Designing a nanobody against ribonuclease HII

The surface this nanobody covered on Chlorobaculum tepidum ribonuclease HII comprised a helix near the N-terminus, neighbouring strands and the loops around them. Nothing was measured in the laboratory: every structure and outcome here is a computed prediction.

Target sequence: MLSTDFEYPLWESLSQVCGIDEAGRGPLAGPVVAAAVVFPRHFRPTGIFAKLDDSKKLTAELRDELALAIRESAESWALGVVDAETIDRINILQATMLAMNLAVESLGSTPEFLLVDGNRFRPVLPIPYQTIVKGDSKVFSIAAASVLAKTHRDELMTTSAAEYPEYGFEVHFGYPTARHVEAIARHGRCAIHRQSFKLRKLGEK

Starting nanobody: EVQLVESGGGVVQPGGSLRLSCVASRIIPPSIAMAWYRQTPGNQRDWLATIFQGGFTSYADSVKGRFTVSRDNAKNTVYLQMNSLRPEDTALYYCRDIENDYWGQGTLVTVSS

The two are predicted to dock like this:
């Protein structure tokens, strides 16, 4: 079970501590999605939150169940979504940072401290922050953000599968599986593919 | 393996001061969060202070204004400056690397006349 050991000392003097993570840096298609989550000061995770872990280790059913619990228990939460066209224009690193900042800006009030997954962050707002490598496996609120970002992105990709049924987005969510690469070879790229993400197996430069 | 080693404990009179040090057993990148705890016999470890990589610090109410946590990244050392010590501060003091979950073995502080 993930602890609140990072949040606990911050909650001694701050009331709004925000966890941030993204989903969708690796896929060939679709957006990158970031989530920002603020739990109530001195929140004590109980019940289903004992099962919160790295979102990739969770079953889809448990992840969806946790996403609901997170949205019900959080003081505030928000998402930032950056589409494939923007990713192509500014690259995935900058698009991820944009998504994270959009999520923070969408919270409705300004957090007093940010706990951010990864090793790099460029804040738009002058909020103190700490990046934490593999933070989604170490920090409760980052793990919660990971679940919200992953579940929302999977929903977006499932919706996209109806519009672009040739690629299997409902199964692989845009990741470069053999099925996805074969579909690109057969049908070409569609509008939500990241044109800047080149496939060497297909002779792309 | 990385091991944290506390030092600087001892016997001091009420109102006195001590400075505790915590050093990693080998040079490693500075942890993103280092903390001090204390434990009296028969009780759980109590959190006292945390220092983050960027310099943000936080303190438990029982020690705020009397204790100061600091770090010297070049020496891979974390300090706890304890001022205005009271008999109730008598305890075994531990440092912890919160990021990696390393603990020290503790250093004893005794406050008595």
């Amino acid at each position: 079970m993930l602890s609140t050991d990072f949040e606990y000392p911050l909650w001694e003097s701050l009331s709004q501590v925000c966890g941030i993570d993204e989903a969708g840096r690796g896929p060939l298609a679709g957006p990158v999605v970031a989530a920002a989550v603020v739990f109530p000061r001195h929140f004590r995770p109980t019940g289903i939150f004992a099962k919160l872990d790295d979102s990739k280790k969770l079953t889809a059913e448990l992840r969806d169940e946790l996403a609901l619990a997170i949205r019900e228990s959080a003081e505030s939460w928000a998402l930032g979504v950056v589409d494939a066209e923007t990713i192509d224009r500014i690259n995935i690193l900058q698009a991820t940072m944009l998504a994270m900042n959009l999520a923070v800006e969408s919270l409705g009030s300004t957090p007093e401290f940010l706990l951010v997954d990864g090793n790099r962050f460029r804040p738009v707002l002058p909020i103190p922050y700490q990046t934490i490598v593999k933070g989604d496996s170490k920090v409760f609120s980052i793990a919660a953000a990971s679940v919200l970002a992953k579940t929302h992105r999977d929903e977006l990709m499932t919706t996209s599968a109806a519009e672009y049924p040739e690629y299997g987005f409902e199964v692989h969510f845009g990741y470069p599986t053999a099925r996805h690469v074969e579909a690109i070879a057969r049908h070409g790229r569609c509008a939500i593919h990241r044109q800047s993400f080149k496939l060497r197996k297909l002779g792309e430069k | 393996e990385v091991q944290l080693v506390e030092s600087g404990g001892g016997v001091v009179q009420p109102g006195g001061s001590l400075r505790l040090s915590c050093v990693a057993s080998r040079i490693i990148p500075p942890s993103i969060a280092m903390a001090w705890y204390r434990q009296t016999p028969g009780n759980q470890r109590d959190w006292l202070a945390t220092i983050f990589q960027g310099g943000f610090t936080s303190y438990a109410d029982s020690v705020k204004g009397r204790f100061t946590v600091s770090r010297d990244n070049a020496k891979n050392t974390v300090y706890l400056q304890m001022n205005s010590l009271r008999p109730e501060d008598t305890a075994l003091y531990y440092c912890r690397d919160i990021e990696n979950d390393y603990w020290g073995q503790g250093t004893l502080v005794t406050v008595s006349s």

Residues are numbered sequentially along each chain, not by an antibody scheme. Each round made substitutions in the incumbent, the best nanobody so far, and was judged against it.

Round 1. F56→Y and I98→E replaced a CDR2 ring lying against target L10, L14 and F113, and a CDR3 side chain touching target F6. The variant was expected to be a stronger binder and became the incumbent. Y56 traded target L14 for P128, while E98 kept F6. Binder F52 shifted from target P9 to F113 and Q130, and the backbone of binder S31 hydrogen-bonded to Q130, so the gain may have reflected a broader resettling.

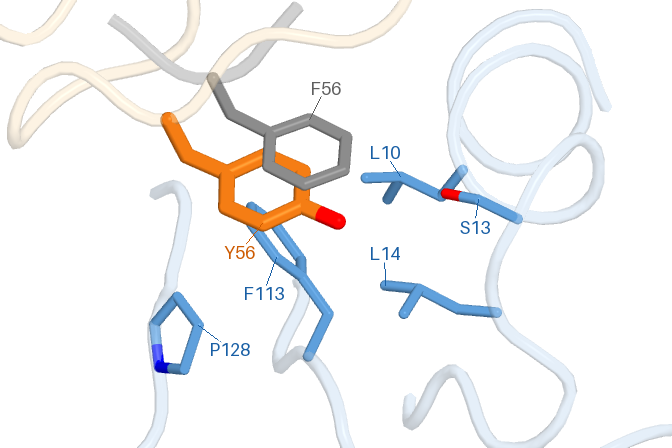
F56→Y beside target L10, L14, F113 and P128, with the old side chain gray, the new one orange and target residues blue. In every panel, a dashed line is a polar contact in that particular model; a bond that most other predictions lack is treated as absent in the text.

Round 2. Q53→N shortened a CDR2 residue that touched target Y129 and hydrogen-bonded to Q130 and T131, while E98→F changed a contact with target F6. A far weaker binder was expected, and no reliable bound arrangement emerged. Asparagine may have been too short for glutamine's hydrogen bonds, though the substitutions were not separated.

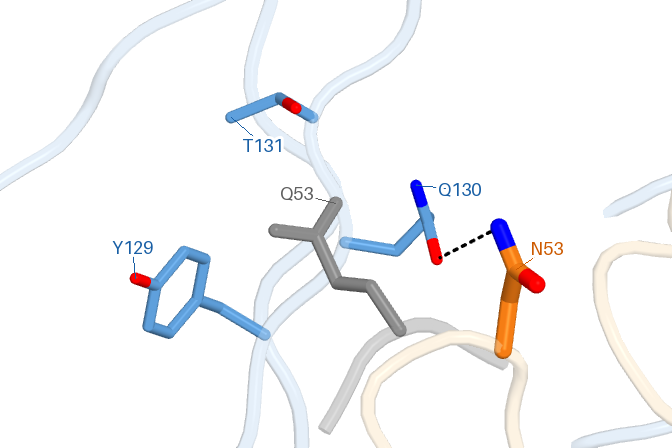
Q53→N with target Y129, Q130 and T131.

Round 3. A33→P altered a CDR1 residue grazing target F6 and Q130. Y56→F removed a hydroxyl near target L10, F113 and P128, and S58→A removed one bonded to the backbone of target P9. Expected to be a stronger binder, this design took over as incumbent. P33 rested on Q130, F56 regained target L14 while keeping P128, and A58 still touched P9. Better nonpolar packing plausibly outweighed the lost hydrogen bond.

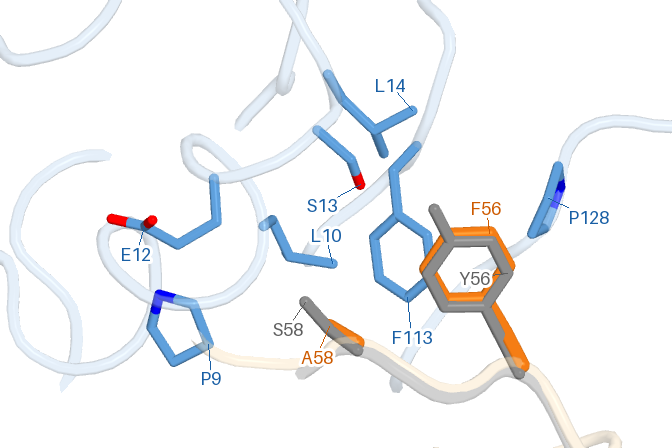
Y56→F and S58→A near target P9, L10, L14, F113 and P128.

Round 4. F52→V shrank the CDR2 ring covering target L10, F113 and Q130. E99→W replaced a CDR3 residue that touched target I132 and made hydrogen bonds with V133 and K138. The result was expected to be a much weaker binder, and its placement was uncertain. Valine may have left a hollow, or tryptophan may have crowded its neighbours.

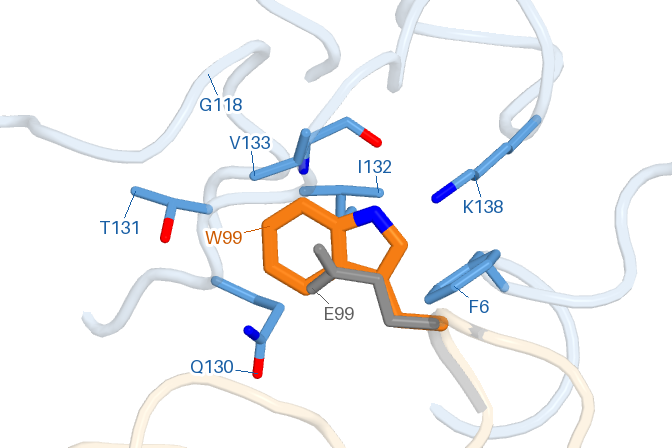
E99→W, laid onto the incumbent's pose, with target I132, V133 and K138.

Round 5. Y59→F changed a CDR2 residue that scarcely reached target E12, and E98→L changed the side chain against target F6. The pair was expected to give a stronger binder and was carried forward. F59 stayed peripheral, but L98 contacted target D5 as well as F6, and binder R96 regained its salt bridge with D5. Removing a negative charge beside that aspartate probably helped.

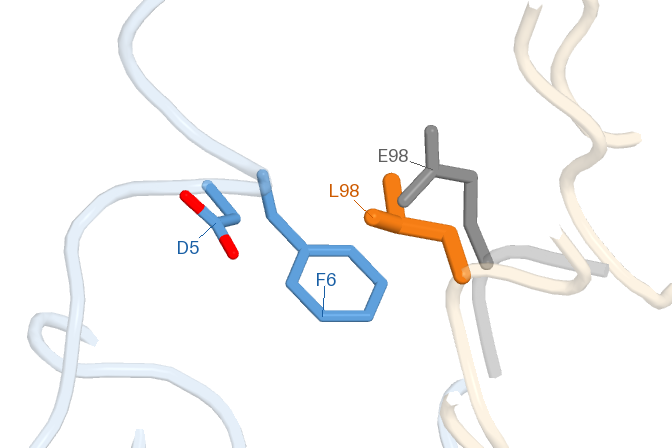
E98→L with target D5 and F6.

Round 6. E99→D shortened the residue engaging target I132, V133 and K138, and N100→R replaced one that brushed K138. The expectation was a weaker binder. D99 formed a salt bridge with K138 but lost I132 and the bond to V133's backbone, while R100 found no lasting partner. The charge pair apparently could not replace glutamate's reach.

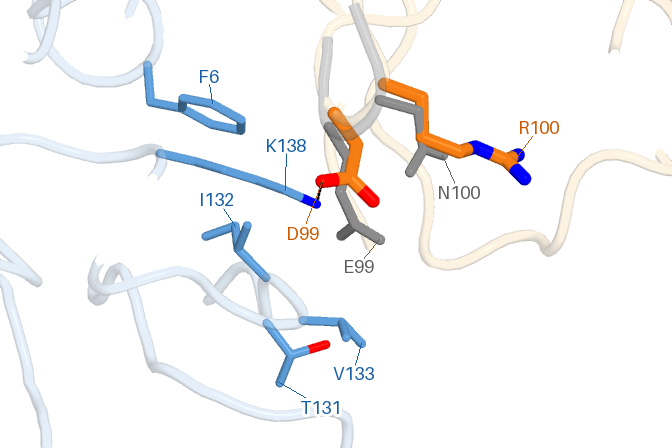
E99→D and N100→R near target I132, V133 and K138.

Round 7. L98→S and N100→S put serines where leucine had covered target D5 and F6 and asparagine had skimmed target K138. This variant was expected to bind more weakly. S98 hardly reached F6, S100 made no consistent contact, and binder R96 lost its salt bridge. Binder E99 paired with K138's charge but left target I132. Serine was probably too small at position 98.

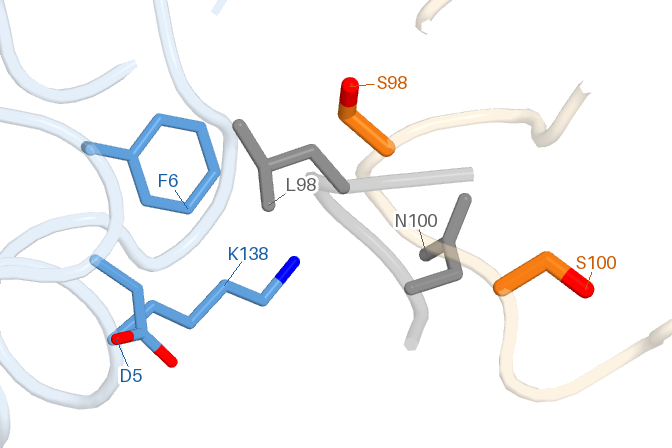
L98→S and N100→S with target D5, F6 and K138.

Round 8. F52→H made the ring over target P9, L10, F113 and Q130 more polar, and R96→E reversed the CDR3 charge paired with target D5. A much weaker binder was expected, with no dependable docking. Either poorer hydrophobic contact or repulsion from D5 could have been responsible.

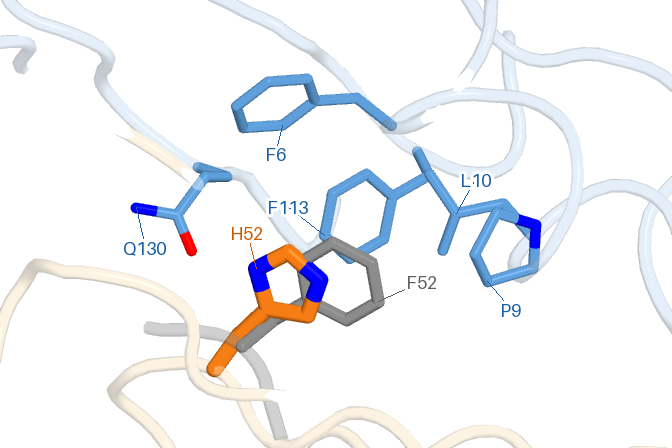
F52→H, laid onto the incumbent's pose, with target P9, L10, F113 and Q130.

Round 9. S31→N changed a CDR1 residue whose backbone bonded to target Q130. Q53→Y replaced the glutamine engaging target Y129, Q130 and T131, and L98→Y the leucine on target D5 and F6. Together they were expected to make a far weaker binder. N31 kept its bond, and Y98 added target P9 and a bond to D5's backbone. Y53, however, lost the side-chain hydrogen bonds to Q130 and T131, the likeliest cost.

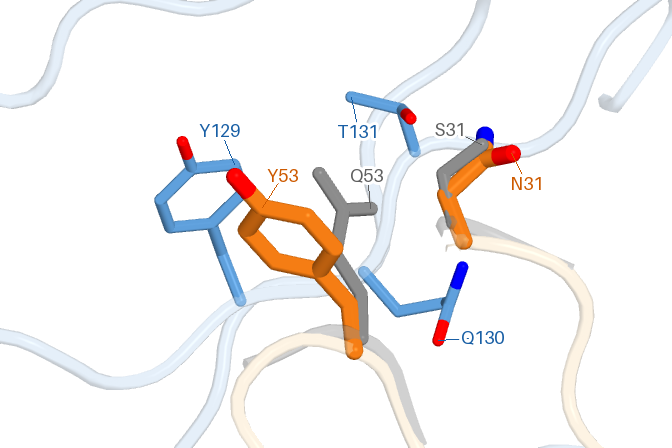
Q53→Y and S31→N beside target Y129, Q130 and T131.

Round 10. L98→Y, at the contact with target D5 and F6, came with E99→T, at the contact with target I132, V133 and K138. The design was expected to be a weaker binder. Y98 again reached target P9 and D5's backbone, but T99 touched only K138. Losing the hold on I132 and V133 may have outweighed tyrosine's additions.

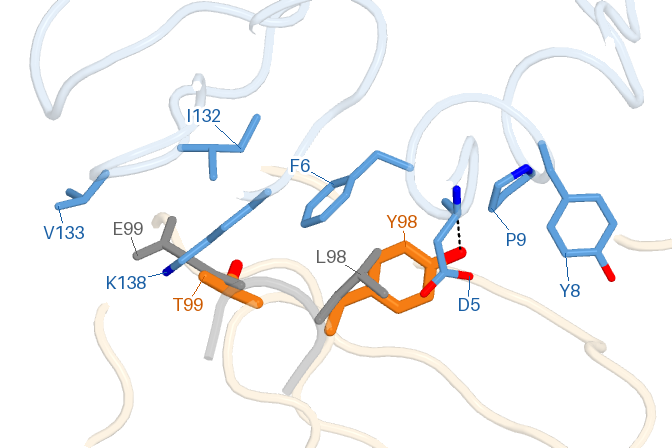
E99→T and L98→Y with target D5, F6, P9, I132, V133 and K138.

Round 11. P33→Y enlarged a residue resting on target F6 and Q130, while F52→N replaced the ring spanning target P9, L10, F113 and Q130. The outcome was a design expected to be a far weaker binder, with no trustworthy placement. Tyrosine may not have fitted, and asparagine probably suited the hydrophobic patch poorly.

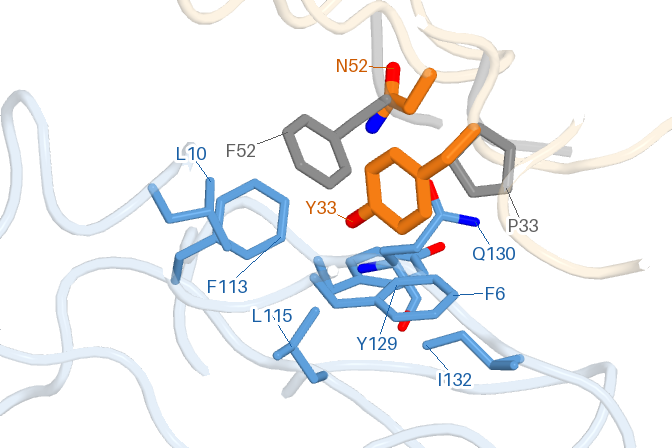
F52→N and P33→Y, laid onto the incumbent's pose, near target F6, L10, F113 and Q130.

Round 12. P33→T, L98→W and E99→Y altered, respectively, the contacts with target F6 and Q130, with D5 and F6, and with I132, V133 and K138. They were expected to yield a weaker binder. T33 hydrogen-bonded to Q130, W98 to D5 and Y99 to V133's backbone, while binder F52 moved from Q130 to F6. These plausible contacts did not explain the decline.

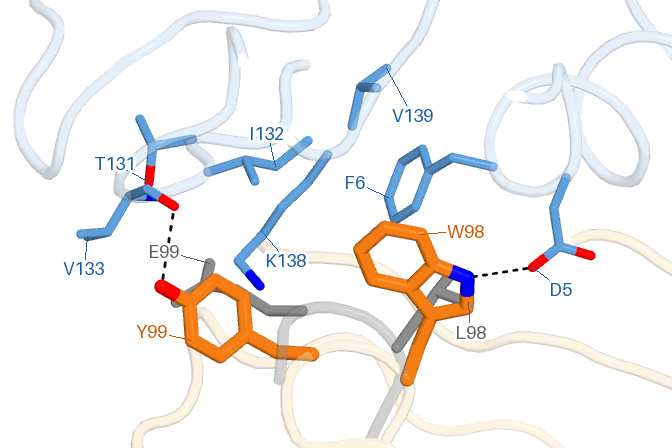
E99→Y and L98→W with target D5, F6, I132, V133 and K138.

Round 13. F52→M replaced the ring on target P9, L10, F113 and Q130. R96→K changed the partner of target D5, and E99→Q neutralized the residue by target I132, V133 and K138. Weaker binding was expected. M52 lost P9, K96 held no stable contact, and Q99 kept its hydrogen bonds but lost I132. Each conservative change gave something up, and the losses may have accumulated.

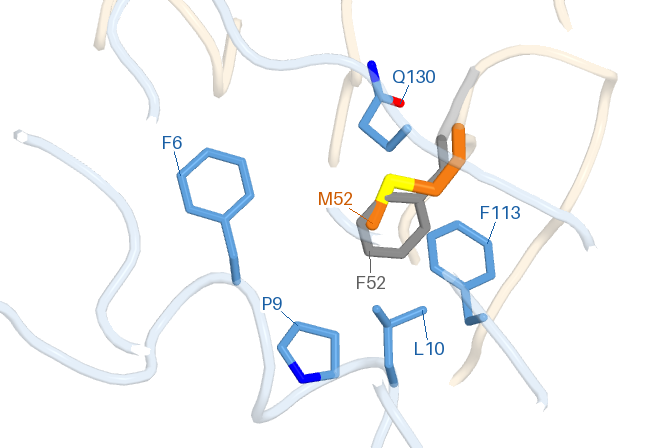
F52→M with target P9, L10, F113 and Q130.

Round 14. F59→Y restored a hydroxyl at the fringe near target E12, and L98→F replaced the leucine on target D5 and F6. The variant was expected to be a comparable binder, so the incumbent stayed. Y59 remained marginal, and F98 kept both contacts while adding target P9. Phenylalanine seemed tolerated here, pointing to Q53→N as the problem in round 2.

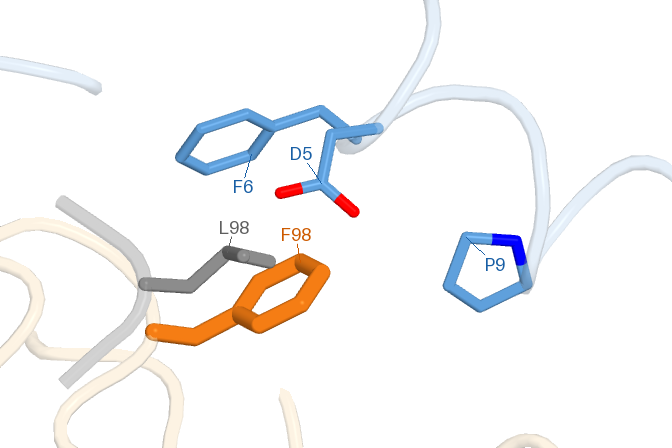
L98→F with target D5, F6 and P9.

Round 15. A58→S changed the residue against target P9, R96→K the one paired with target D5, and L98→I the one covering D5 and F6. This combination was expected to be a weaker binder. S58 bonded to P9's backbone, but K96 and I98 both lost D5. As in round 13, lysine seemed unable to hold arginine's salt bridge.

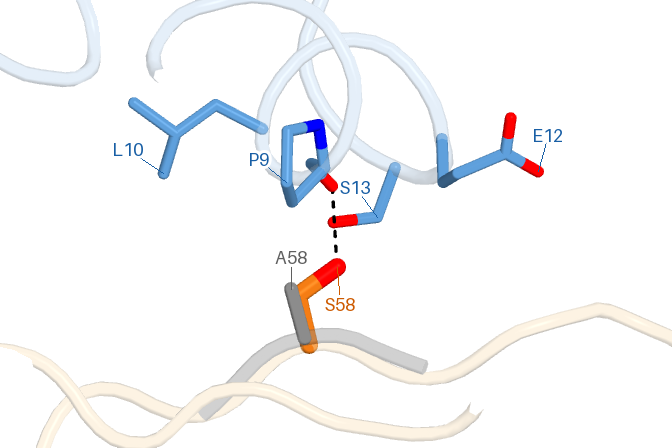
A58→S near target P9, L10 and E12.

Round 16. T50→S trimmed a CDR2 residue just grazing target P9, and L98→I reshaped the side chain on target D5 and F6. A weaker binder was expected. S50 remained marginal, while I98 retained only F6. Isoleucine's branching close to the backbone may have fitted less well, although T50→S could have contributed.

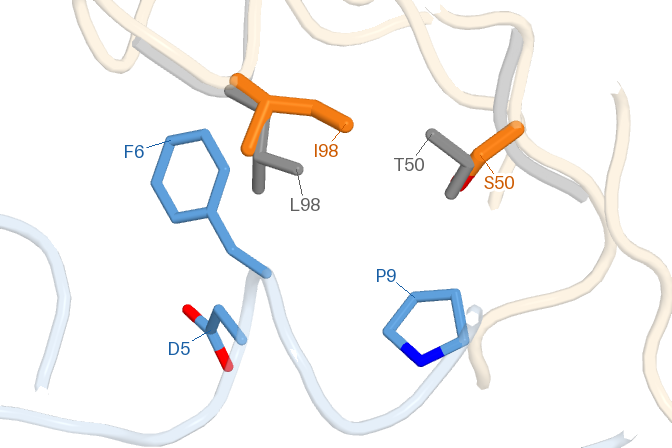
L98→I and T50→S with target D5, F6 and P9.

The best design was the round 5 incumbent, carrying A33→P, S58→A, Y59→F and I98→L. It had a confidently modelled interface and was expected to be a far stronger binder than the starting nanobody.

Final nanobody: EVQLVESGGGVVQPGGSLRLSCVASRIIPPSIPMAWYRQTPGNQRDWLATIFQGGFTAFADSVKGRFTVSRDNAKNTVYLQMNSLRPEDTALYYCRDLENDYWGQGTLVTVSS

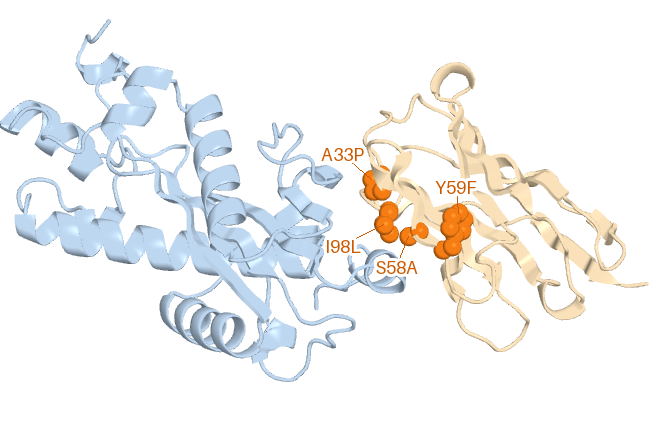
The final complex, with the target pale blue, the binder pale orange and side chains differing from the start as orange spheres.

The predictions favored a hydrophobic core: binder F52 and F56 over target L10 and F113, framework W47 against target Y8, P9 and E12, and compact P33 and A58 alongside. At binder position 98 they favored leucine or phenylalanine, covering target D5 and F6. Around this core they favored long polar side chains, with binder Q53 bonding to target Q130 and T131, R96 pairing with target D5, and E99 reaching target I132 and V133.

The predictions disfavored designs that gave up phenylalanine at binder position 52, replaced Q53, R96 or E99, or put serine or isoleucine in place of L98. A salt bridge to target K138 never rescued a variant. Because substitutions always came in groups, these preferences for individual positions remain inferences.